# Mutating a minibinder against Mmi1

The target is the YTH domain-containing protein Mmi1 from Schizosaccharomyces pombe: GAMGSHRSRYFIMLCDNETAIAHAKKTSIWAVKKDSSKRISDAYKKASVYFIFVAQQTYNALGYAQVVSDLNSTELPFWSDSSHAGGVRIKWIKTCNLFSAEISEIVSHMDHGSEARDGMEMMYDEGSRLCTLINYAIMKRIGRDR

The starting binder has 71 residues: MISEEDRKQFQDDVKRHKKALRGYQRAIKALENSPDAGSAATQKRIAWSKRNARSNTRLIQPLEELLKENE

The binder's two helices face a mostly helical site that includes the target's charged Asp125 and Arg129 and, farther along, Thr132, Tyr136 and Met139. Below, residues numbered up to 71 are the binder's, and all higher numbers are the target's.

Every structure and effect described here is computed, not measured. Each step mutates the baseline, the best design so far, and is compared with it.

## Step 1

What do Tyr24Arg in helix 1 and Arg51Glu in helix 2 do?

They are predicted to be strongly deleterious. Arg24 replaces tyrosine's hydrogen bond to Asp125 with a salt bridge, but sits near the like-charged Arg129, which may repel it. Glu51 loses arginine's contact with His109. The starting design remains the baseline.

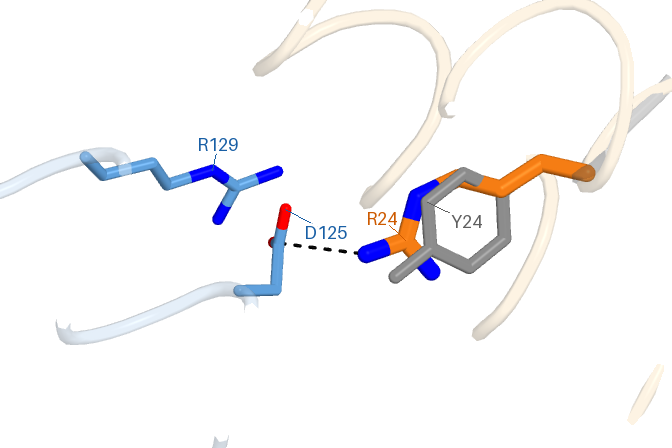
Tyr24Arg near Asp125 and Arg129, with the old binder overlaid on the new pose (old side chain gray, new orange, target residues blue). Dashes in these pictures mark polar contacts in a single prediction; the discussion ignores those that don't recur across predictions.

## Step 2

How does Val14Ile in helix 1 fare with Trp48Arg and Asn52Arg in helix 2?

The trio comes out ahead in the prediction and becomes the baseline. Position 14 has no steady target contact either way, Arg48 gives up tryptophan's contact with Met123, and Arg52 trades a hydrogen bond to Arg129 for glancing contact with Met123 and Asp125. These changes do not explain the gain, though a new Asp6 salt bridge to Lys94 may contribute.

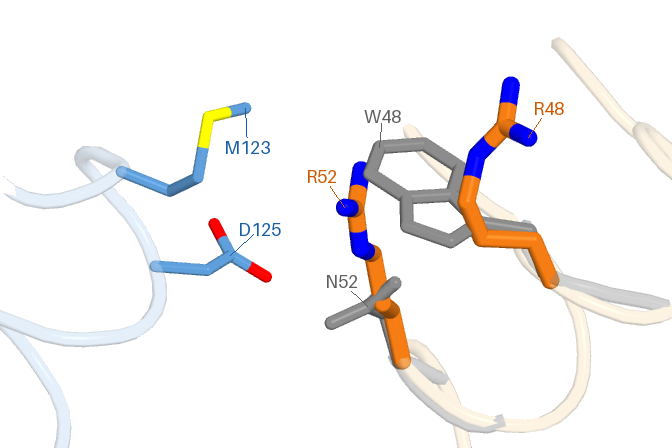
Asn52Arg and Trp48Arg near Met123 and Asp125, with the old binder overlaid on the new pose.

## Step 3

What follows from Asp6Glu in helix 1 plus Ser55Gly and Leu63Gln in helix 2?

The set is predicted to be harmful and is dropped. Glu6 keeps Met139 but loses the Lys94 salt bridge, and polar Gln63 keeps Tyr136 but loses Thr132. Gly55, like serine, only grazes Arg129, though glycine may weaken the helix.

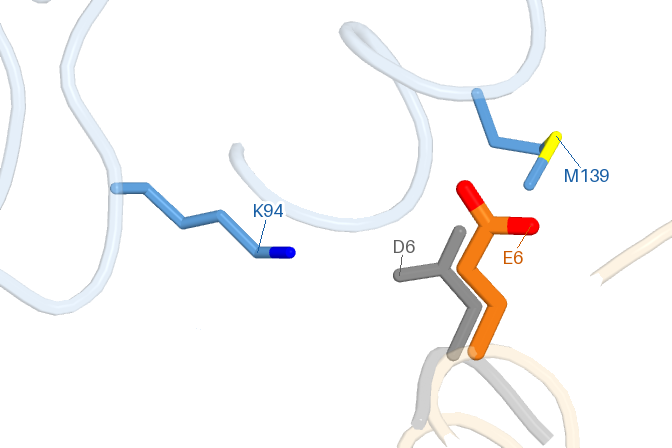
Asp6Glu beside Lys94 and Met139.

## Step 4

What about Pro62Leu and Leu66Phe, late in helix 2?

These are predicted to be beneficial, and both enter the baseline. Leu62 keeps Tyr136 and adds Glu102, while Phe66 keeps Tyr136 and Met139 and reaches Lys140. Larger hydrophobic side chains probably cover this surface better, and removing proline may steady the helix.

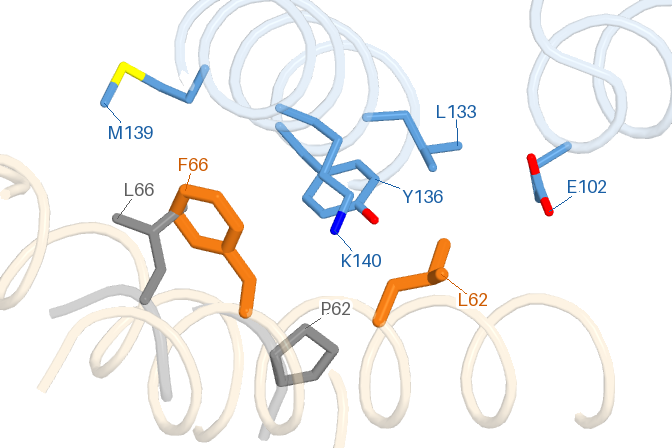
Leu66Phe and Pro62Leu among Glu102, Leu133, Tyr136, Met139 and Lys140.

## Step 5

Where does His17Gln in helix 1, with Arg48Thr and Ser55Asp in helix 2, leave the design?

It comes out far behind in the prediction, so the baseline stands. Gln17 exchanges histidine's packing against Ser128 and Arg129 for hydrogen bonds to Ser128 and Thr132. Thr48 loses the contact Arg48 now makes with His112. Asp55 retains a hydrogen bond to Arg129, involving backbone, but loses serine's packing there.

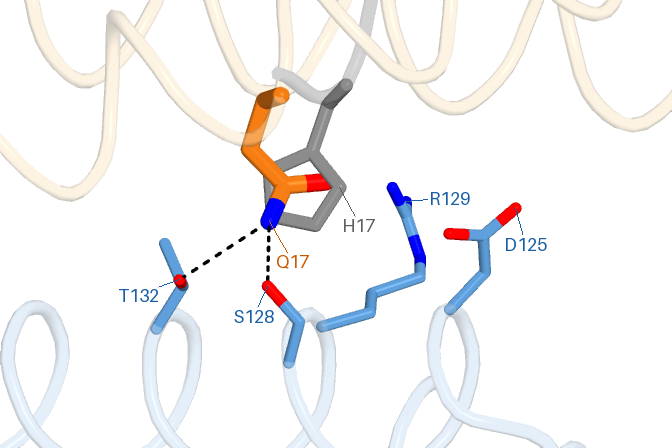
His17Gln with Asp125, Ser128, Arg129 and Thr132.

## Step 6

How do Arg16His in helix 1 and Ser55Asp and Leu62Phe in helix 2 compare?

They are predicted to be very harmful and are discarded. His16 rests against Tyr124 and Ser128 without arginine's hydrogen bond to Ser128. Asp55 turns a hydrogen bond with Arg129 into a salt bridge, and Phe62 keeps leucine's partners. Lost contacts from Arg51, Arg52 and Arg58 may outweigh the new charge pair.

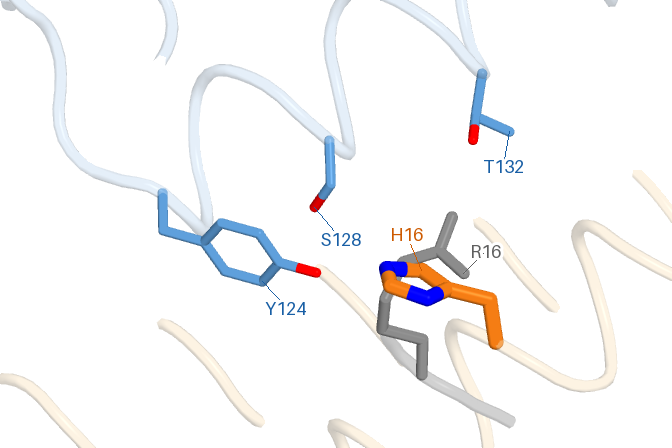
Arg16His near Tyr124, Ser128 and Thr132.

## Step 7

What is the effect of Asn56Gly and Leu63His, both in helix 2?

The predicted effect is strongly deleterious, and neither is kept. Gly56 has no side chain to hydrogen-bond with Asp125. His63 still meets Thr132 and Tyr136, but its polar ring may suit them less well than leucine.

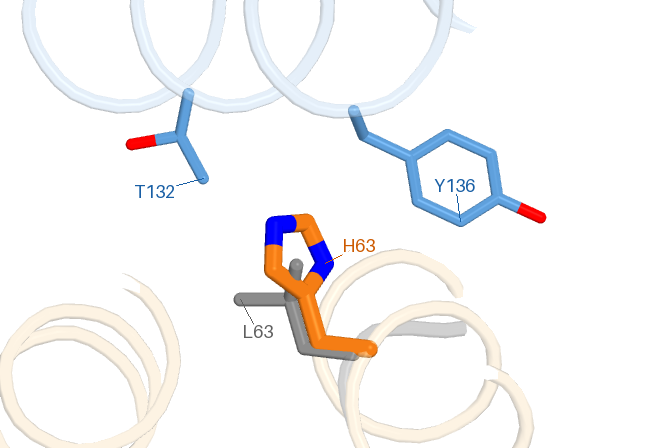
Leu63His beside Thr132 and Tyr136.

## Step 8

How does Phe10Trp in helix 1 combine with Leu62Gln in helix 2?

The pair falls far behind in the prediction and is set aside. Trp10 keeps Tyr136 and Met139 but loses Asn135. Gln62 leaves Glu102 and merely brushes Tyr136, suggesting poorer hydrophobic cover of that ring.

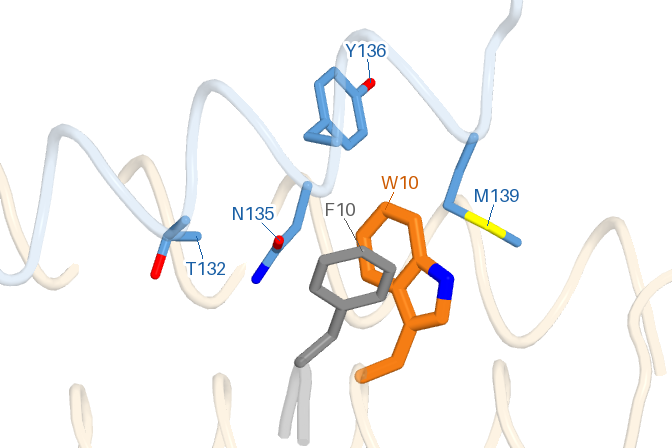
Phe10Trp among Thr132, Asn135, Tyr136 and Met139.

## Step 9

What happens with Arg16Val in helix 1 and Leu59His in helix 2?

They are predicted to be severely harmful, leaving the baseline unchanged. The variant cannot be placed reliably, so its contacts are unknown. Valine cannot make Arg16's hydrogen bond to Ser128, and histidine may fit badly where Leu59 nestles among Arg129, Thr132 and Leu133.

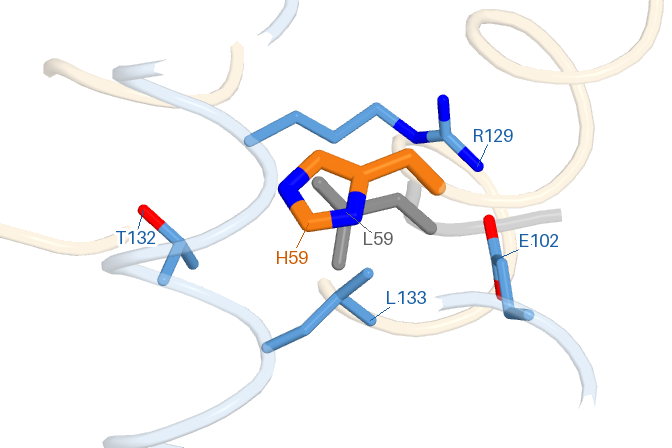
Leu59His with Glu102, Arg129, Thr132 and Leu133.

## Step 10

What if His17Gln in helix 1 is paired with Leu63Gln in helix 2?

This is predicted to be highly deleterious and is not adopted. Gln17 hydrogen-bonds to Arg129 and Thr132 but leaves Ser128. Gln63 only skims Thr132 and Tyr136, and Tyr24 loses Asp125. The new hydrogen bonds apparently cannot compensate.

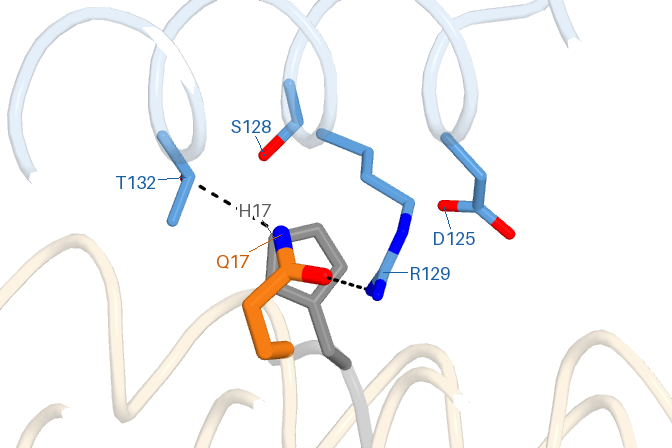
His17Gln near Asp125, Ser128, Arg129 and Thr132.

## Step 11

How do Phe10Ile and His17Asp in helix 1 do alongside Arg51Leu in helix 2?

They come out far behind in the prediction and are dropped. No trustworthy pose emerges to explain why. The mutations remove the rings that lay against Tyr136 and Arg129, along with the arginine that touched His109 and formed a salt bridge with Glu105.

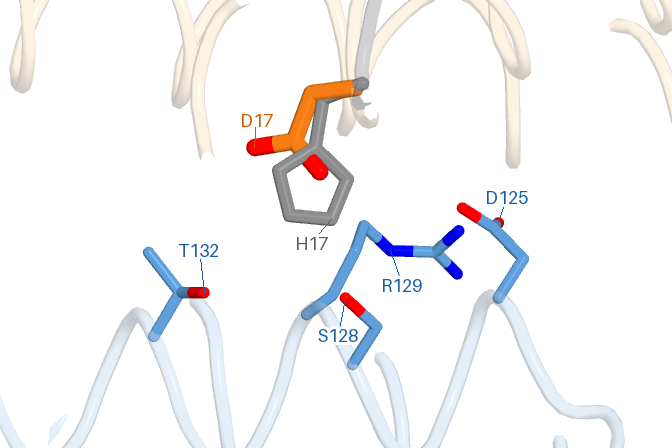
His17Asp near Asp125, Ser128, Arg129 and Thr132, with the variant overlaid on the earlier design's pose.

## Step 12

What results from Asn56Arg and Leu62Met in helix 2?

They are predicted to be very harmful, so the baseline holds. Arg56 replaces a hydrogen bond to Asp125 with a salt bridge and also bonds to Ser128, while Met62 keeps Tyr136 but loses Glu102. The pose shifts, perhaps to accommodate the long arginine, and Arg16, Arg51 and Arg52 lose contacts.

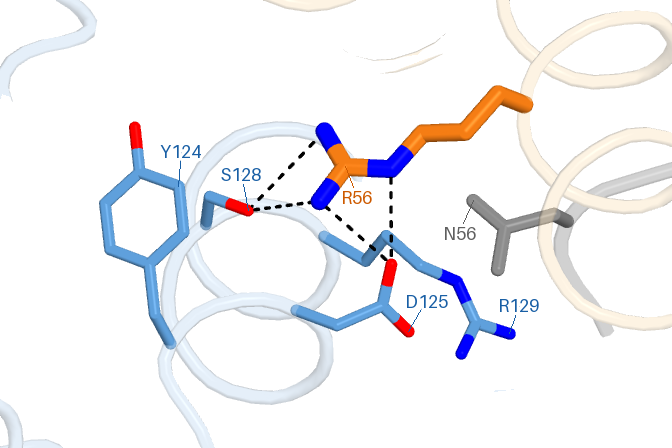
Asn56Arg among Tyr124, Asp125, Ser128 and Arg129.

## Step 13

What do Phe10Asn in helix 1 and Arg52Ser in helix 2 change?

They are predicted to be roughly neutral, and the baseline stays. Asn10 loses Asn135 and Tyr136 and hardly reaches Met139, while Ser52 leaves Met123 and brushes Arg129. The contacts do not explain this tolerance, but Phe10 seems less essential than its packing suggests.

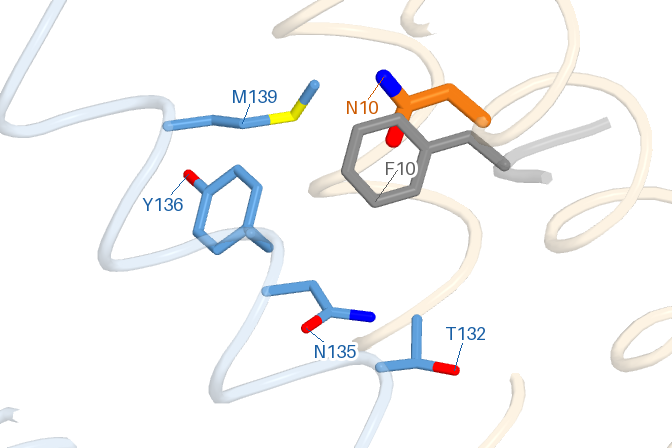
Phe10Asn with Thr132, Asn135, Tyr136 and Met139.

## Step 14

How do Leu62Phe and Glu69Tyr, toward the end of helix 2, perform?

The prediction puts them far behind, and neither is retained. Phe62 holds Tyr136 but not Glu102. Uncharged Tyr69 loses glutamate's salt bridge to Lys140 and finds no steady partner, a plausible cost.

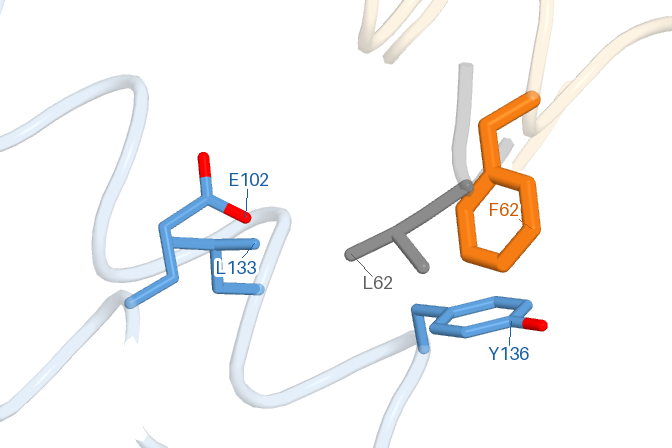
Leu62Phe beside Glu102, Leu133 and Tyr136.

## Step 15

What comes of Ala20Ser in helix 1 and Leu59Val in helix 2?

The pair is predicted to be helpful and forms the new baseline. Alanine only grazed Asp125, whereas serine's hydroxyl hydrogen-bonds to it. The smaller Val59 preserves contact with Arg129, Thr132 and Leu133. The added bond is a plausible cause, though neither mutation is tested alone.

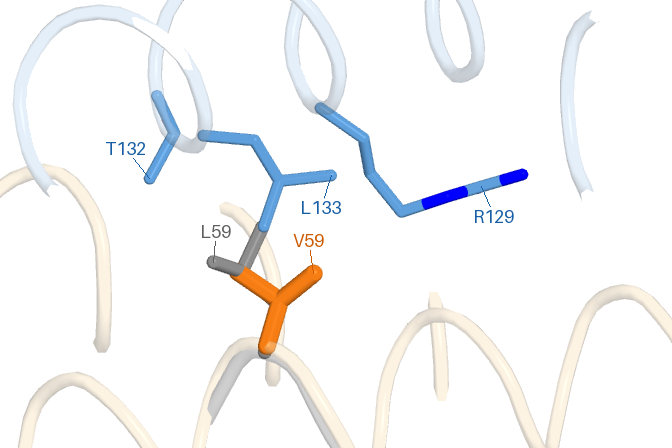
Leu59Val against Arg129, Thr132 and Leu133.

## Step 16

How does Ile2Gln in the N-terminal loop fare with Leu63Lys in helix 2?

The two are predicted to be strongly deleterious and are discarded. The variant's placement is too uncertain to read contacts from. Ile2 lay against Met139, and Leu63 against Thr132 and Tyr136, surfaces that polar or charged replacements probably suit poorly.

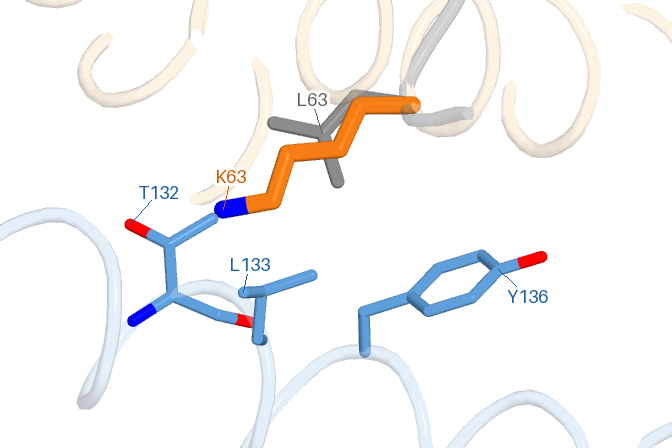
Leu63Lys near Thr132, Leu133 and Tyr136, with the variant overlaid on the earlier design's pose.

## Step 17

What is expected from Arg51Asn and Leu62Val in helix 2?

They come out far behind in the prediction, and the baseline remains. Asn51 only skims Glu105 and His109, where arginine leaned on His109. Val62 keeps Tyr136 but loses Glu102. Both side chains may be too short.

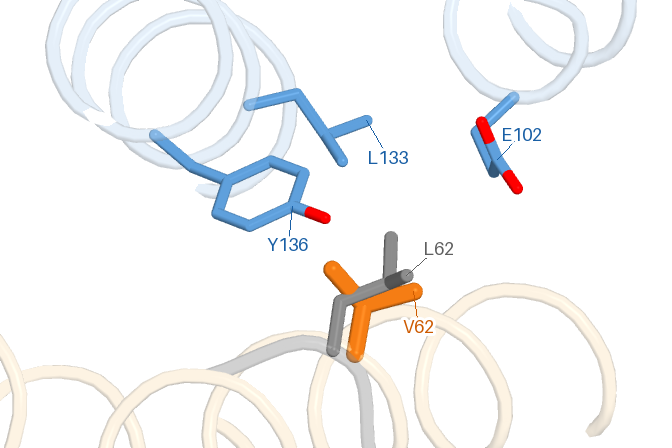
Leu62Val with Glu102, Leu133 and Tyr136.

## Step 18

Where do Asp13Gln in helix 1 and Arg48Tyr in helix 2 land?

They are predicted to be harmful and are not kept. Gln13 adds a hydrogen bond to its existing partner Thr132, and Tyr48 preserves the His112 contact. However, Ser20 and Asn56 lose their hydrogen bonds to Asp125, and Arg16 its bond to Ser128, which may account for the decline.

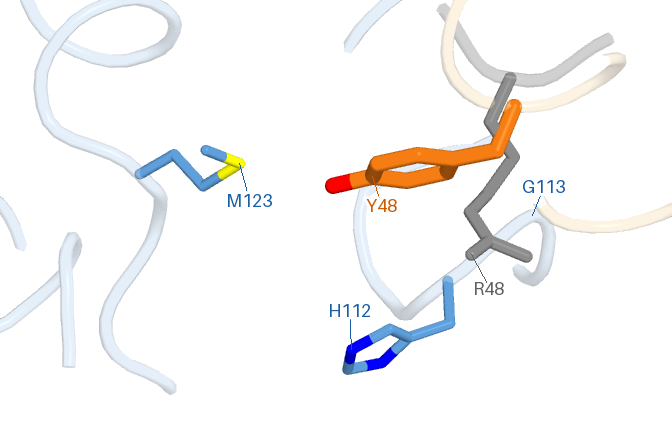
Arg48Tyr near His112, Gly113 and Met123.

## The final design

The best design is the baseline from step 15: MISEEDRKQFQDDIKRHKKSLRGYQRAIKALENSPDAGSAATQKRIARSKRRARSNTRVIQLLEEFLKENE

It carries Val14Ile, Ala20Ser, Trp48Arg, Asn52Arg, Leu59Val, Pro62Leu and Leu66Phe. It comes out far ahead of the start in the prediction, with a confidently modelled interface.

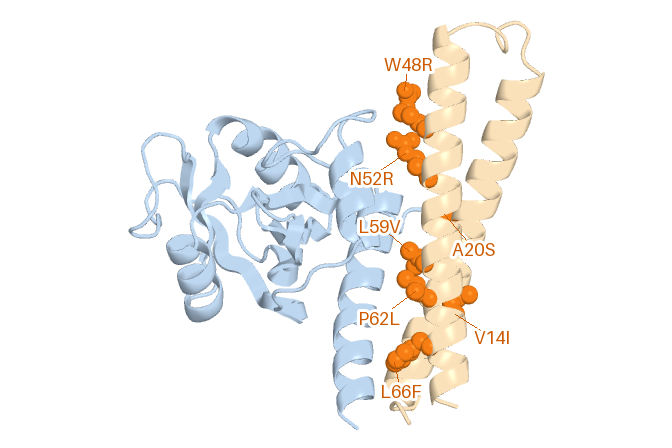
The whole final complex, with the target pale blue, the binder pale orange and side chains that differ from the start as orange spheres.

## What the target wants from a binder

Because mutations always came in groups, single-position preferences are inferences. The predictions favor hydrophobic side chains along helix 2: compact Val59 against Arg129, Thr132 and Leu133, then Leu62, Leu63 and Phe66 around Tyr136. Phe10 also touches this patch but appears more dispensable.

Around Asp125, they favor neutral hydrogen-bond donors: Ser20, Tyr24 and Asn56. His17 and Ser55 meet Arg129, and Arg16 bonds to Ser128. At the edges, Arg51 reaches His109, while Arg58 and Glu69 pair with Glu102 and Lys140.

The predictions disfavor polar residues at 63, histidine at 59, glycine or aspartate at 55, and every tested replacement of Arg16, His17, Arg51, Asn56 and Leu62. They also caution against placing arginine at 24 or 56, close to the target's Arg129: both variants gain a salt bridge to Asp125 yet fall far behind.